The target is a predicted nucleotidyltransferase from Bacillales. The site of interest is one face of a helix and the loop that follows it, where exposed hydrophobic side chains lie among acidic ones. The binder is a helical miniprotein of 64 residues.

Target sequence: MLSNDIKEQLIEKLKQQVNPDFIILFGSFAKGTVHEESDVDLAYFSDKQLSSYDQFILAGELALICGREVDVVNIREIDTVFTMQIFEQGTPIYIQDEGEYIRQRMKAYSMYATLNEQRAPILEAIKKRGSVFDE

Starting binder: SRREVVKRVAYRMLAAAKAGGGLQEQMRPPMQLLASKLQEQIDEYPDDEELIDYYNRAKRLLAQ

Structure prediction before any mutation:
Amino acid sequence: MLSNDIKEQLIEKLKQQVNPDFIILFGSFAKGTVHEESDVDLAYFSDKQLSSYDQFILAGELALICGREVDVVNIREIDTVFTMQIFEQGTPIYIQDEGEYIRQRMKAYSMYATLNEQRAPILEAIKKRGSVFDE
Amino acid sequence: SRREVVKRVAYRMLAAAKAGGGLQEQMRPPMQLLASKLQEQIDEYPDDEELIDYYNRAKRLLAQ
């Protein structure tokens, strides 16, 4: 469980570094399945693209703040399935731009639905694999 | 534990500074935060020589 003081410090660090439109806490801490060694999982949405080095540094700073390893991602840089999991599992802890949050959440559900439609023929082919030598 | 997390972060940040040939300016504020968190852990675990070693290495880089 993250104290409000720690959450505010994490939020402030992210605001300083990437000026995000919103921040979502997801994973174990969002689901309430926290264990002694659970990582803190944070997602943010920002136009600012950090280098791998700066992302590495940011994750370290966040870990120092909360006393746990931190995984932090920019939603702009991850795939549809991961994005959907974040919105499905996650809890927003900071929203600067409500419109952008709603837009990105709606977009994630729409893209995930489209992805499932594209995968349906593959699942159908898998069900038919026992007829490999059919004409 | 917090102590082990601070040690892991110290290891990674000090290694990154060495690979870059010294303390880059963008790492100075993070290194200052690291030194502060190391000091807090040293206050709680004053006999932990590894914490003290990381702290001294961080302070040397910051003095450059």
């Amino acid at each position: 469980m993250l104290s409000n003081d720690i959450k505010e410090q994490l939020i402030e660090k992210l605001k300083q570094q990437v000026n995000p439109d919103f921040i979502i806490l997801f994973g174990s801490f969002a689901k309430g399945t926290v264990h002694e060694e659970s990582d803190v999982d944070l997602a943010y949405f920002s136009d600012k693209q950090l280098s791998s080095y700066d992302q590495f540094i940011l994750a370290g700073e966040l870990a120092l703040i909360c006393g746990r390893e931190v995984d932090v991602v920019n939603i702009r840089e991850i795939d549809t399935v991961f994005t959907m999991q974040i919105f499905e599992q996650g809890t927003p802890i900071y929203i600067q731009d409500e419109g952008e949050y709603i837009r990105q959440r709606m977009k994630a559900y729409s893209m995930y639905a489209t992805l499932n439609e594209q995968r349906a023929p593959i699942l159908e082919a898998i069900k038919k694999r026992g007829s490999v030598f059919d004409e | 534990s917090r102590r082990e997390v601070v040690k892991r972060v110290a290891y990674r940040m000090l290694a990154a500074a060495k690979a870059g040939g010294g303390l880059q300016e963008q790492m100075r504020p993070p290194m200052q935060l690291l030194a502060s968190k190391l000091q807090e852990q040293i206050d709680e675990y004053p006999d932990d020589e590894e914490l003290i070693d990381y702290y001294n290495r961080a302070k040397r880089l910051l003095a450059q």

All the structures and binding outcomes here are computational estimates, and none has been measured.

At the start, the binder's first helix runs along target Phe56, Gly60, Ala63 and Leu64 and reaches the loop from Gly67 to Glu69. A binder loop meets target Tyr53 and Ile57, and the second helix covers target Ile57, Glu61 and Leu64. Mutations are always in the binder. Each variant is made from the reference, the best design so far, and compared with it.

Problem: Does Arg8→Gln, in the first helix, do anything to binding at all?

Solution: Yes, it weakens predicted binding. Arg8 forms a salt bridge with target Glu69, whereas the shorter, neutral glutamine hardly reaches it. Binder Ala16 also leaves target Phe56, and binder Met27 leaves target Tyr53. The lost charge pair is the likeliest cause, and the starting design remains the reference.

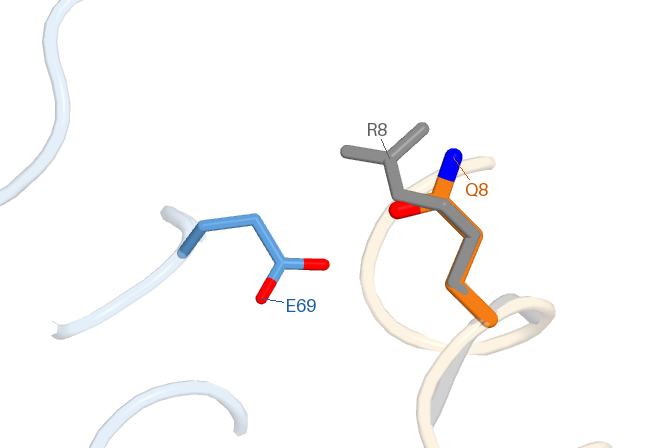
Arg8→Gln beside target Glu69, with the old side chain in gray, the new one in orange and the target in blue. Each close-up shows one of several predicted models, with close polar atoms joined by dashes; the text goes by what most predictions agree on, which may be fewer bonds.

Problem: Is binding enhanced by Arg12→Phe in the first helix together with Leu33→Met in the second?

Solution: No, it is predicted to be diminished. Phenylalanine keeps the contact with target Phe56 and adds Gly60, but cannot replace arginine's salt bridge to Glu69. Methionine lies against target Glu61 and Leu64 just as leucine does. Suspicion falls on position 12, although the pair does not isolate it.

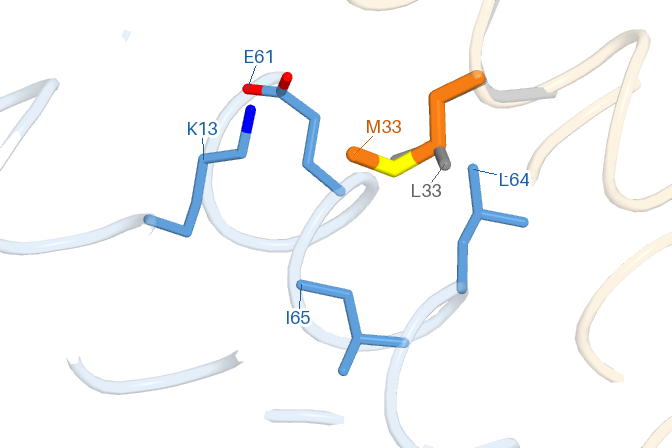
Leu33→Met with target Lys13, Glu61, Leu64 and Ile65.

Problem: Suppose we are deciding whether to order Arg2→Asn with Leu33→Lys, one mutation in each of those helices. Does it bind better or worse than the reference?

Solution: Much worse; expected binding drops sharply. In the reference, Arg2 rests on target Gly67, and Leu33 on target Glu61 and Leu64. The variant cannot be placed reliably on the target, so there are no new contacts to tell us which mutation does the damage.

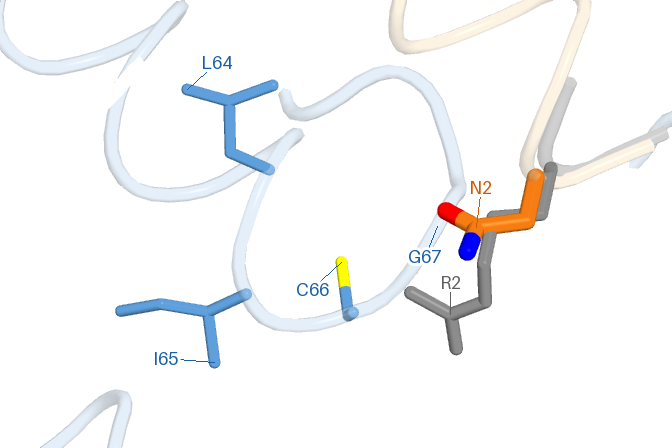
Arg2→Asn near target Leu64, Ile65, Cys66 and Gly67.

Problem: How is the thermodynamic favourability of binding affected by Arg2→Thr with Arg8→Gln, both in the first helix?

Solution: Computed favourability goes down. Threonine preserves the contact with target Gly67, while Gln8 again gives up the salt bridge to target Glu69. Since Arg8→Gln is already harmful alone, it may account for this result, and threonine does not rescue it.

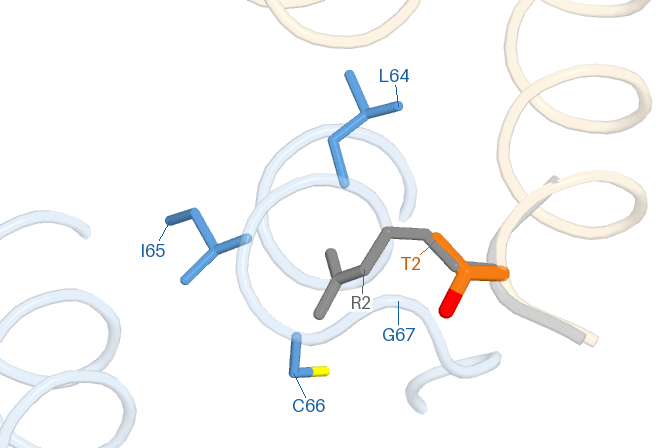
Arg2→Thr beside the target stretch from Leu64 to Gly67.

Problem: Does Met27→Leu, in the binder's loop, make any difference to binding?

Solution: Not really, it is predicted to be neutral. Methionine spans target Tyr53 and Ile57, while leucine keeps only Ile57. Meanwhile, binder Ala16 shifts from target Phe56 to Tyr53. One modest arrangement of hydrophobic contacts seems to be traded for another, and the reference stands.

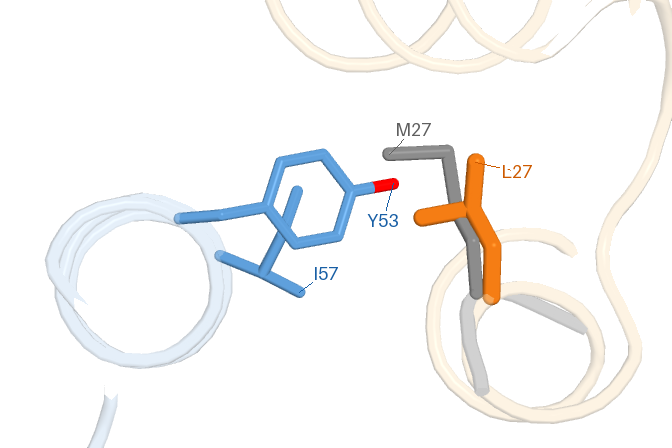
Met27→Leu with target Tyr53 and Ile57.

Problem: Is binding enhanced by Arg8→His in the first helix plus Pro30→Leu in the second?

Solution: No, modelled binding is greatly diminished, and no dependable complex emerges. Histidine is short and mostly uncharged, a poor substitute for the arginine paired with target Glu69. Leucine needs more room than the proline sitting against target Ile57 and Glu61. Either change could be responsible.

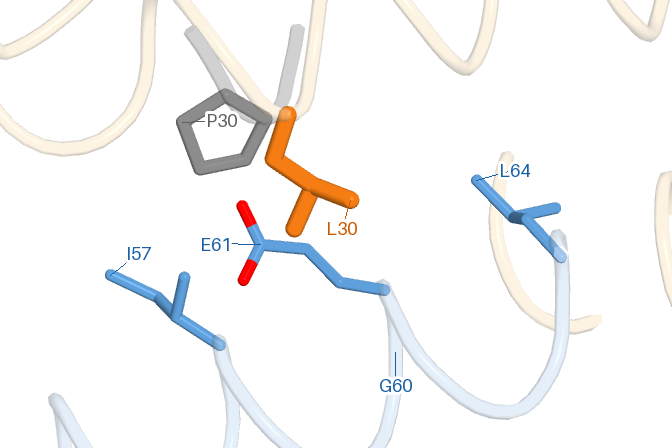
Pro30→Leu among target Ile57, Gly60, Glu61 and Leu64.

Problem: If we order Leu33→Met with Leu34→Tyr, neighbours in the second helix, should we expect better or worse binding?

Solution: Far worse, according to the prediction. Both leucines normally meet target Leu64, and the variant has no well-defined bound position. Methionine at 33 has already kept its contacts in another variant, so the bulky tyrosine is the more natural suspect, though it is not tested alone.

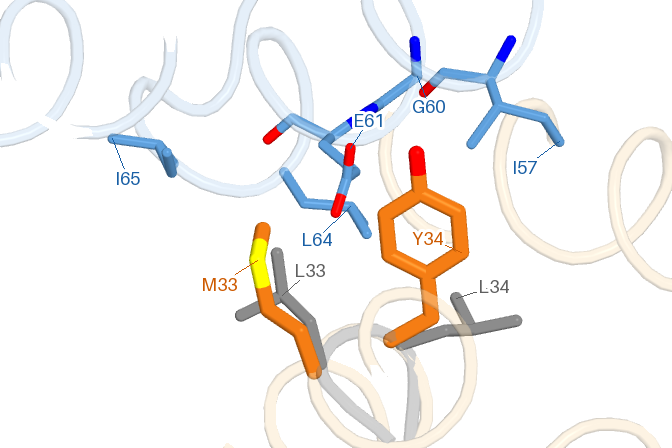
Leu33→Met and Leu34→Tyr laid onto the reference pose, with target Ile57, Gly60, Glu61, Leu64 and Ile65.

Problem: What happens to the favourability of binding with Pro30→Glu and Leu33→Lys in the second helix?

Solution: It is computed to fall steeply. Pro30 lies against target Ile57 and Glu61, and Leu33 against target Glu61 and Leu64. The variant's placement is too uncertain to interpret, but burying new charges is generally costly, and a glutamate at 30 might also repel target Glu61.

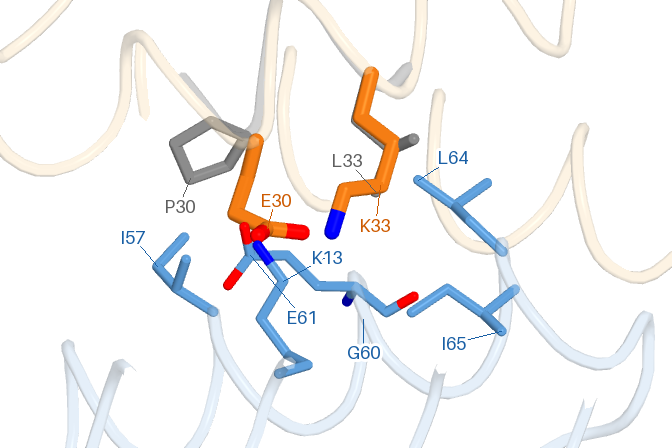
Pro30→Glu and Leu33→Lys laid onto the reference pose, with target residues including Ile57, Glu61 and Leu64.

Problem: Does Arg8→Ala in the first helix, with Leu34→Ile in the second, affect binding at all?

Solution: Yes, it severely weakens predicted binding and leaves no trustworthy complex. Alanine cannot form the salt bridge to target Glu69. Isoleucine, branched close to the backbone, may fit target Leu64 less well than leucine does. We cannot divide the loss between them.

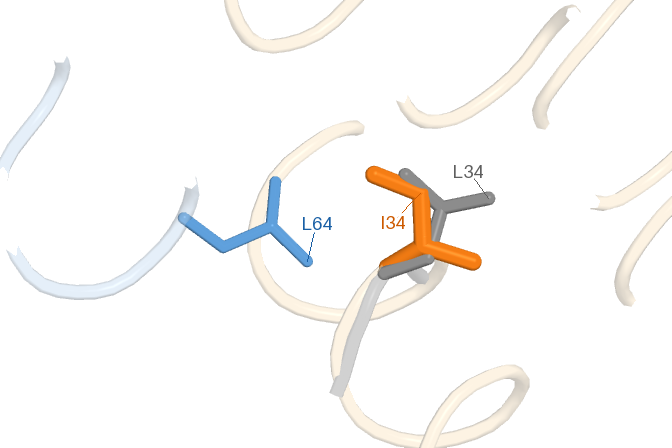
Leu34→Ile next to target Leu64.

Problem: Is binding enhanced by Arg12→Tyr alone, in the first helix?

Solution: No, computed binding is diminished. Tyrosine stays against target Phe56 and makes a hydrogen bond to the backbone of Gly60, but the salt bridge to Glu69 disappears. Binder Gln26 also loses target Tyr53. As with phenylalanine, a ring seems unable to replace a side chain that supplies both packing and positive charge.

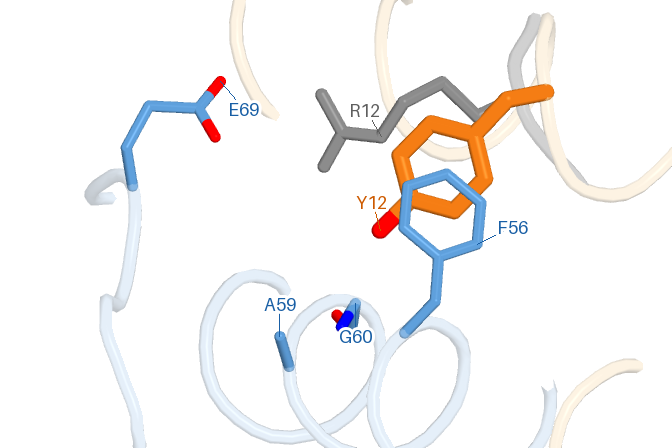
Arg12→Tyr with target Phe56, Ala59, Gly60 and Glu69.

Problem: We are considering an order for Leu33→Ile with Leu34→His, in the second helix. Does it bind better or worse than the reference?

Solution: Much worse; predicted binding drops, and the binder finds no convincing position. Both leucines that meet target Leu64 are replaced, one by a polar ring. Tyrosine, isoleucine and histidine at 34 have all accompanied large losses, which suggests that leucine's shape matters there, although each comes with a second mutation.

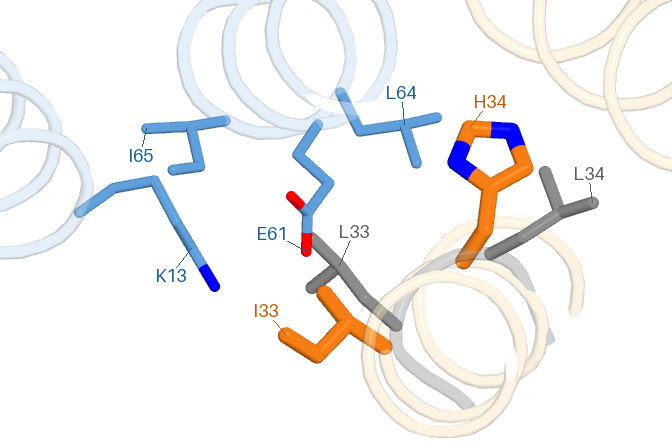
Leu33→Ile and Leu34→His laid onto the reference pose, with target Lys13, Glu61, Leu64 and Ile65.

Problem: How is the favourability of binding affected by Gln24→Glu with Met27→Leu, both in the binder's loop?

Solution: It is predicted to go up, and both mutations enter the reference. Residue 24 only grazes target Tyr53 before and after, and Leu27 again keeps just target Ile57. Binder Met13 gains target Ile57, Ala16 moves from target Phe56 to Tyr53, and binder Gln26 leaves that tyrosine. Because Met27→Leu alone is neutral, Glu24 appears to help, by itself or with leucine, but its contacts do not explain how.

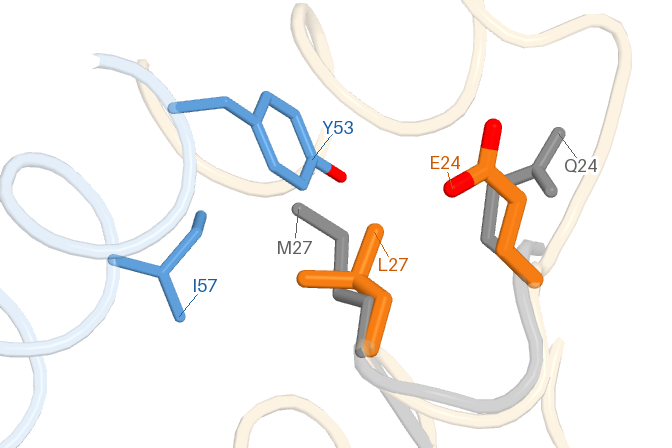
Gln24→Glu and Met27→Leu near target Tyr53 and Ile57.

Problem: Does Val5→Ile in the first helix, with Leu27→Phe in the loop, do anything to binding?

Solution: Yes, it greatly weakens modelled binding. Isoleucine keeps target Ala63, Gly67 and Arg68 and adds Glu69. Phenylalanine adds target Tyr53 to Ile57, and binder Arg2 gains a hydrogen bond to the backbone of target Leu64. These gains do not explain the loss. Crowding near Glu69 is conceivable, but neither mutation is isolated.

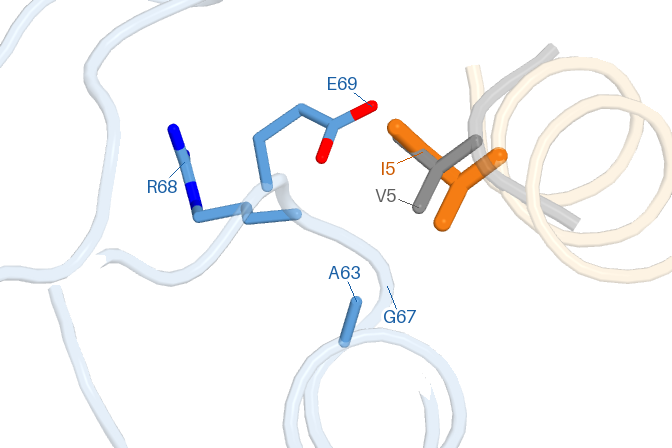
Val5→Ile with target Ala63, Gly67, Arg68 and Glu69.

Problem: Is binding enhanced by Arg12→Glu in the first helix?

Solution: No, it is expected to be sharply diminished, and no reliable bound arrangement is found. Arg12 lies on target Phe56 and pairs with Glu69, so glutamate probably turns attraction into repulsion. This agrees with the milder losses seen when uncharged rings occupy the position.

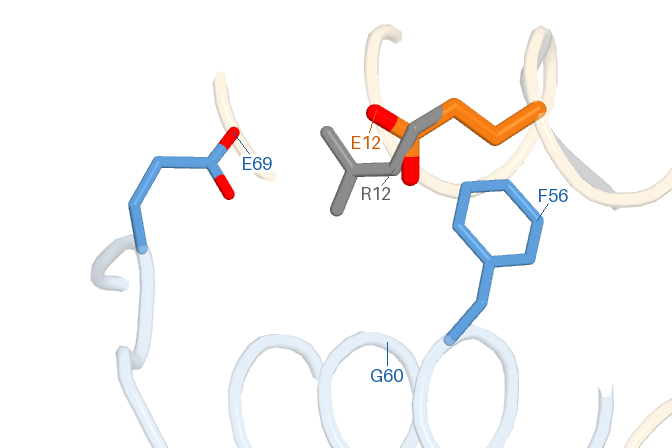
Arg12→Glu laid onto the reference pose, with target Phe56, Gly60 and Glu69.

Problem: Suppose we order Tyr11→Glu with Met13→Trp, both in the first helix. Does it bind better or worse than the reference?

Solution: Far better; predicted binding improves greatly, and both mutations are carried forward. Met13 touches target Ile57, Gly60 and Glu61, and tryptophan extends that reach to Phe56 and Leu64. Glycine has no side chain, so the broad indole plausibly fills a hollow above target Gly60. Binder Arg2 also gains a hydrogen bond to the backbone of target Leu64. Residue 11 makes no consistent contact in either form, leaving tryptophan the likelier, though unproven, cause.

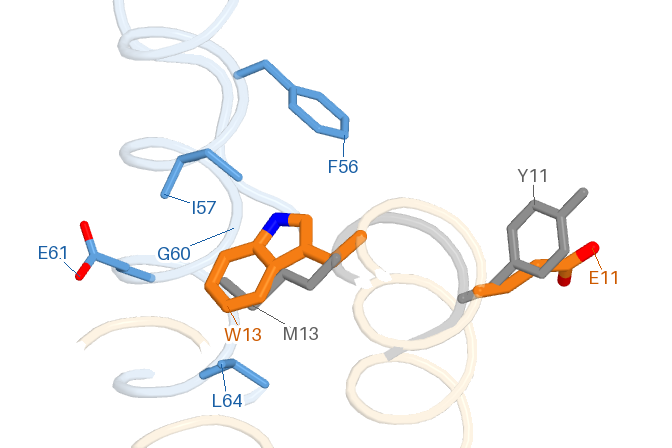
Met13→Trp and Tyr11→Glu with target Phe56, Ile57, Gly60, Glu61 and Leu64.

Problem: How does the favourability of binding respond to Val9→Tyr in the first helix and Leu33→Glu in the second?

Solution: Computed favourability goes far down. Valine fits against target Gly60 and Leu64. Tyrosine keeps Gly60 but trades Leu64 for Ala59, Ala63 and a hydrogen bond to Glu69. Glu33 loses leucine's hold on target Glu61 and Leu64, perhaps repelled by the former. Both mutations thus withdraw from Leu64, which may outweigh the new contacts.

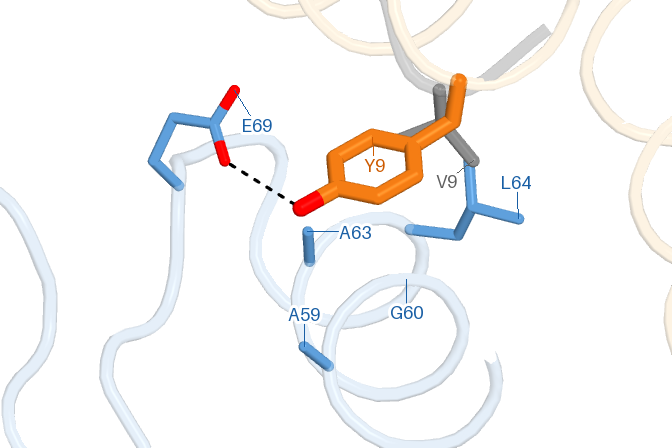
Val9→Tyr among target Ala59, Gly60, Ala63, Leu64 and Glu69.

Problem: Does Leu27→Tyr, in the loop, change binding at all?

Solution: Yes, it strengthens predicted binding, and Tyr27 joins the reference. Leucine touches only target Ile57, while tyrosine also lies against Tyr53 and forms a hydrogen bond with Asp54. A ring tipped with a hydroxyl seems to suit this partly polar edge. The earlier phenylalanine lacks that hydroxyl, but it comes with Val5→Ile in a different reference, so the comparison is imperfect.

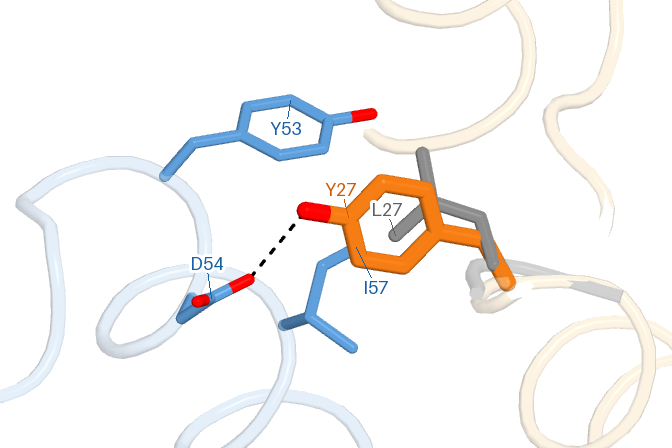
Leu27→Tyr with target Tyr53, Asp54 and Ile57.

Problem: Is binding enhanced by Leu33→Asn with Lys37→Val, in the second helix?

Solution: No, modelled binding is essentially unaltered, and the reference is kept. Both original residues rest on target Leu64, with Leu33 also meeting target Glu61, whereas their replacements only brush Leu64. Binder Arg2 also loses a hydrogen bond to the backbone of target Cys66. These contacts appear dispensable, at least in this reference.

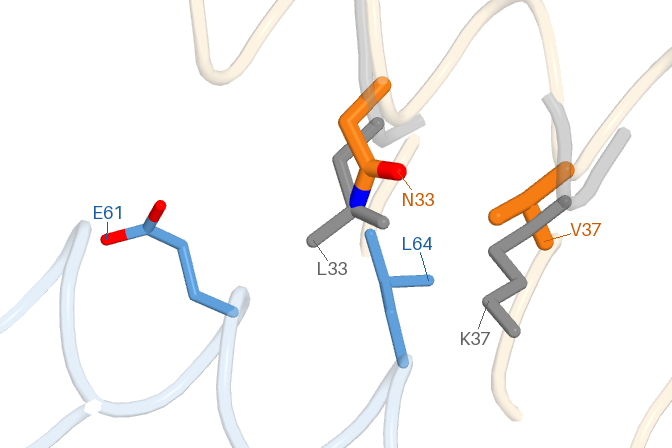
Leu33→Asn and Lys37→Val near target Glu61 and Leu64.

Problem: Before ordering Arg2→Glu with Arg8→Tyr, in the first helix, should we expect better or worse binding?

Solution: Far worse; predicted binding drops steeply. Glu2 still touches target Gly67 but loses arginine's hydrogen bonds to the backbone of Leu64 and Cys66. Tyr8 makes no lasting contact, and the salt bridges from both binder positions 8 and 12 to target Glu69 vanish. Removing positive charge from this region is the probable cause, though each mutation's share is unknown.

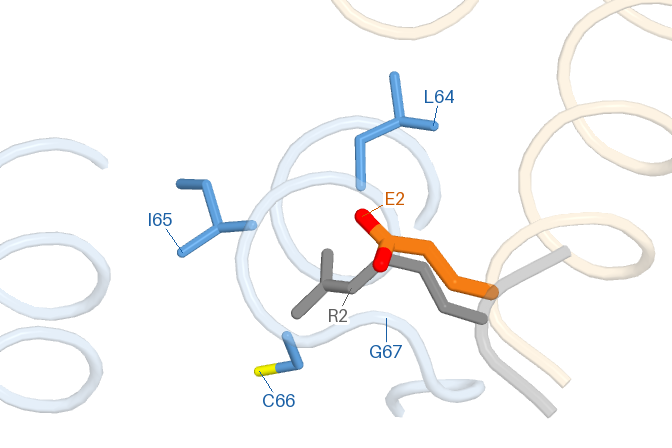
Arg2→Glu with target Leu64, Ile65, Cys66 and Gly67.

The best design overall is the Leu27→Tyr variant, which is predicted to bind far better than the starting binder and has a confidently modelled interface. Relative to the start, it carries Tyr11→Glu, Met13→Trp, Gln24→Glu and Met27→Tyr.

Final binder: SRREVVKRVAERWLAAAKAGGGLEEQYRPPMQLLASKLQEQIDEYPDDEELIDYYNRAKRLLAQ

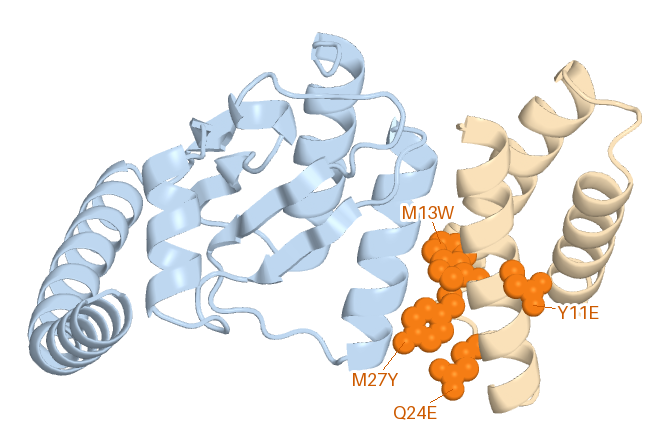
The final complex, with the target in pale blue, the binder in pale orange and the side chains that differ from the start as orange spheres.

What, then, does this target want from a binder? The predictions favour a hydrophobic centre with well-placed polar partners at its edges. Binder position 13 appears to suit a broad tryptophan over target Gly60, and position 27 a tyrosine that reaches target Tyr53, Asp54 and Ile57. Arginines at binder positions 8 and 12 pair with target Glu69, while one at position 2 offers hydrogen bonds to the backbone where the target helix ends. Binder Glu11 and Glu24 accompany gains without an evident interface role.

The predictions also favour keeping the binder's compact Val5, Val9 and Pro30, along with Leu34, though that evidence comes from paired mutations. Positions 33 and 37 allow some latitude, but every variant with a charge at 33 fares badly. Above all, they argue against removing the positive charges facing target Glu69, and against assuming that a larger side chain helps simply because it touches more of the target.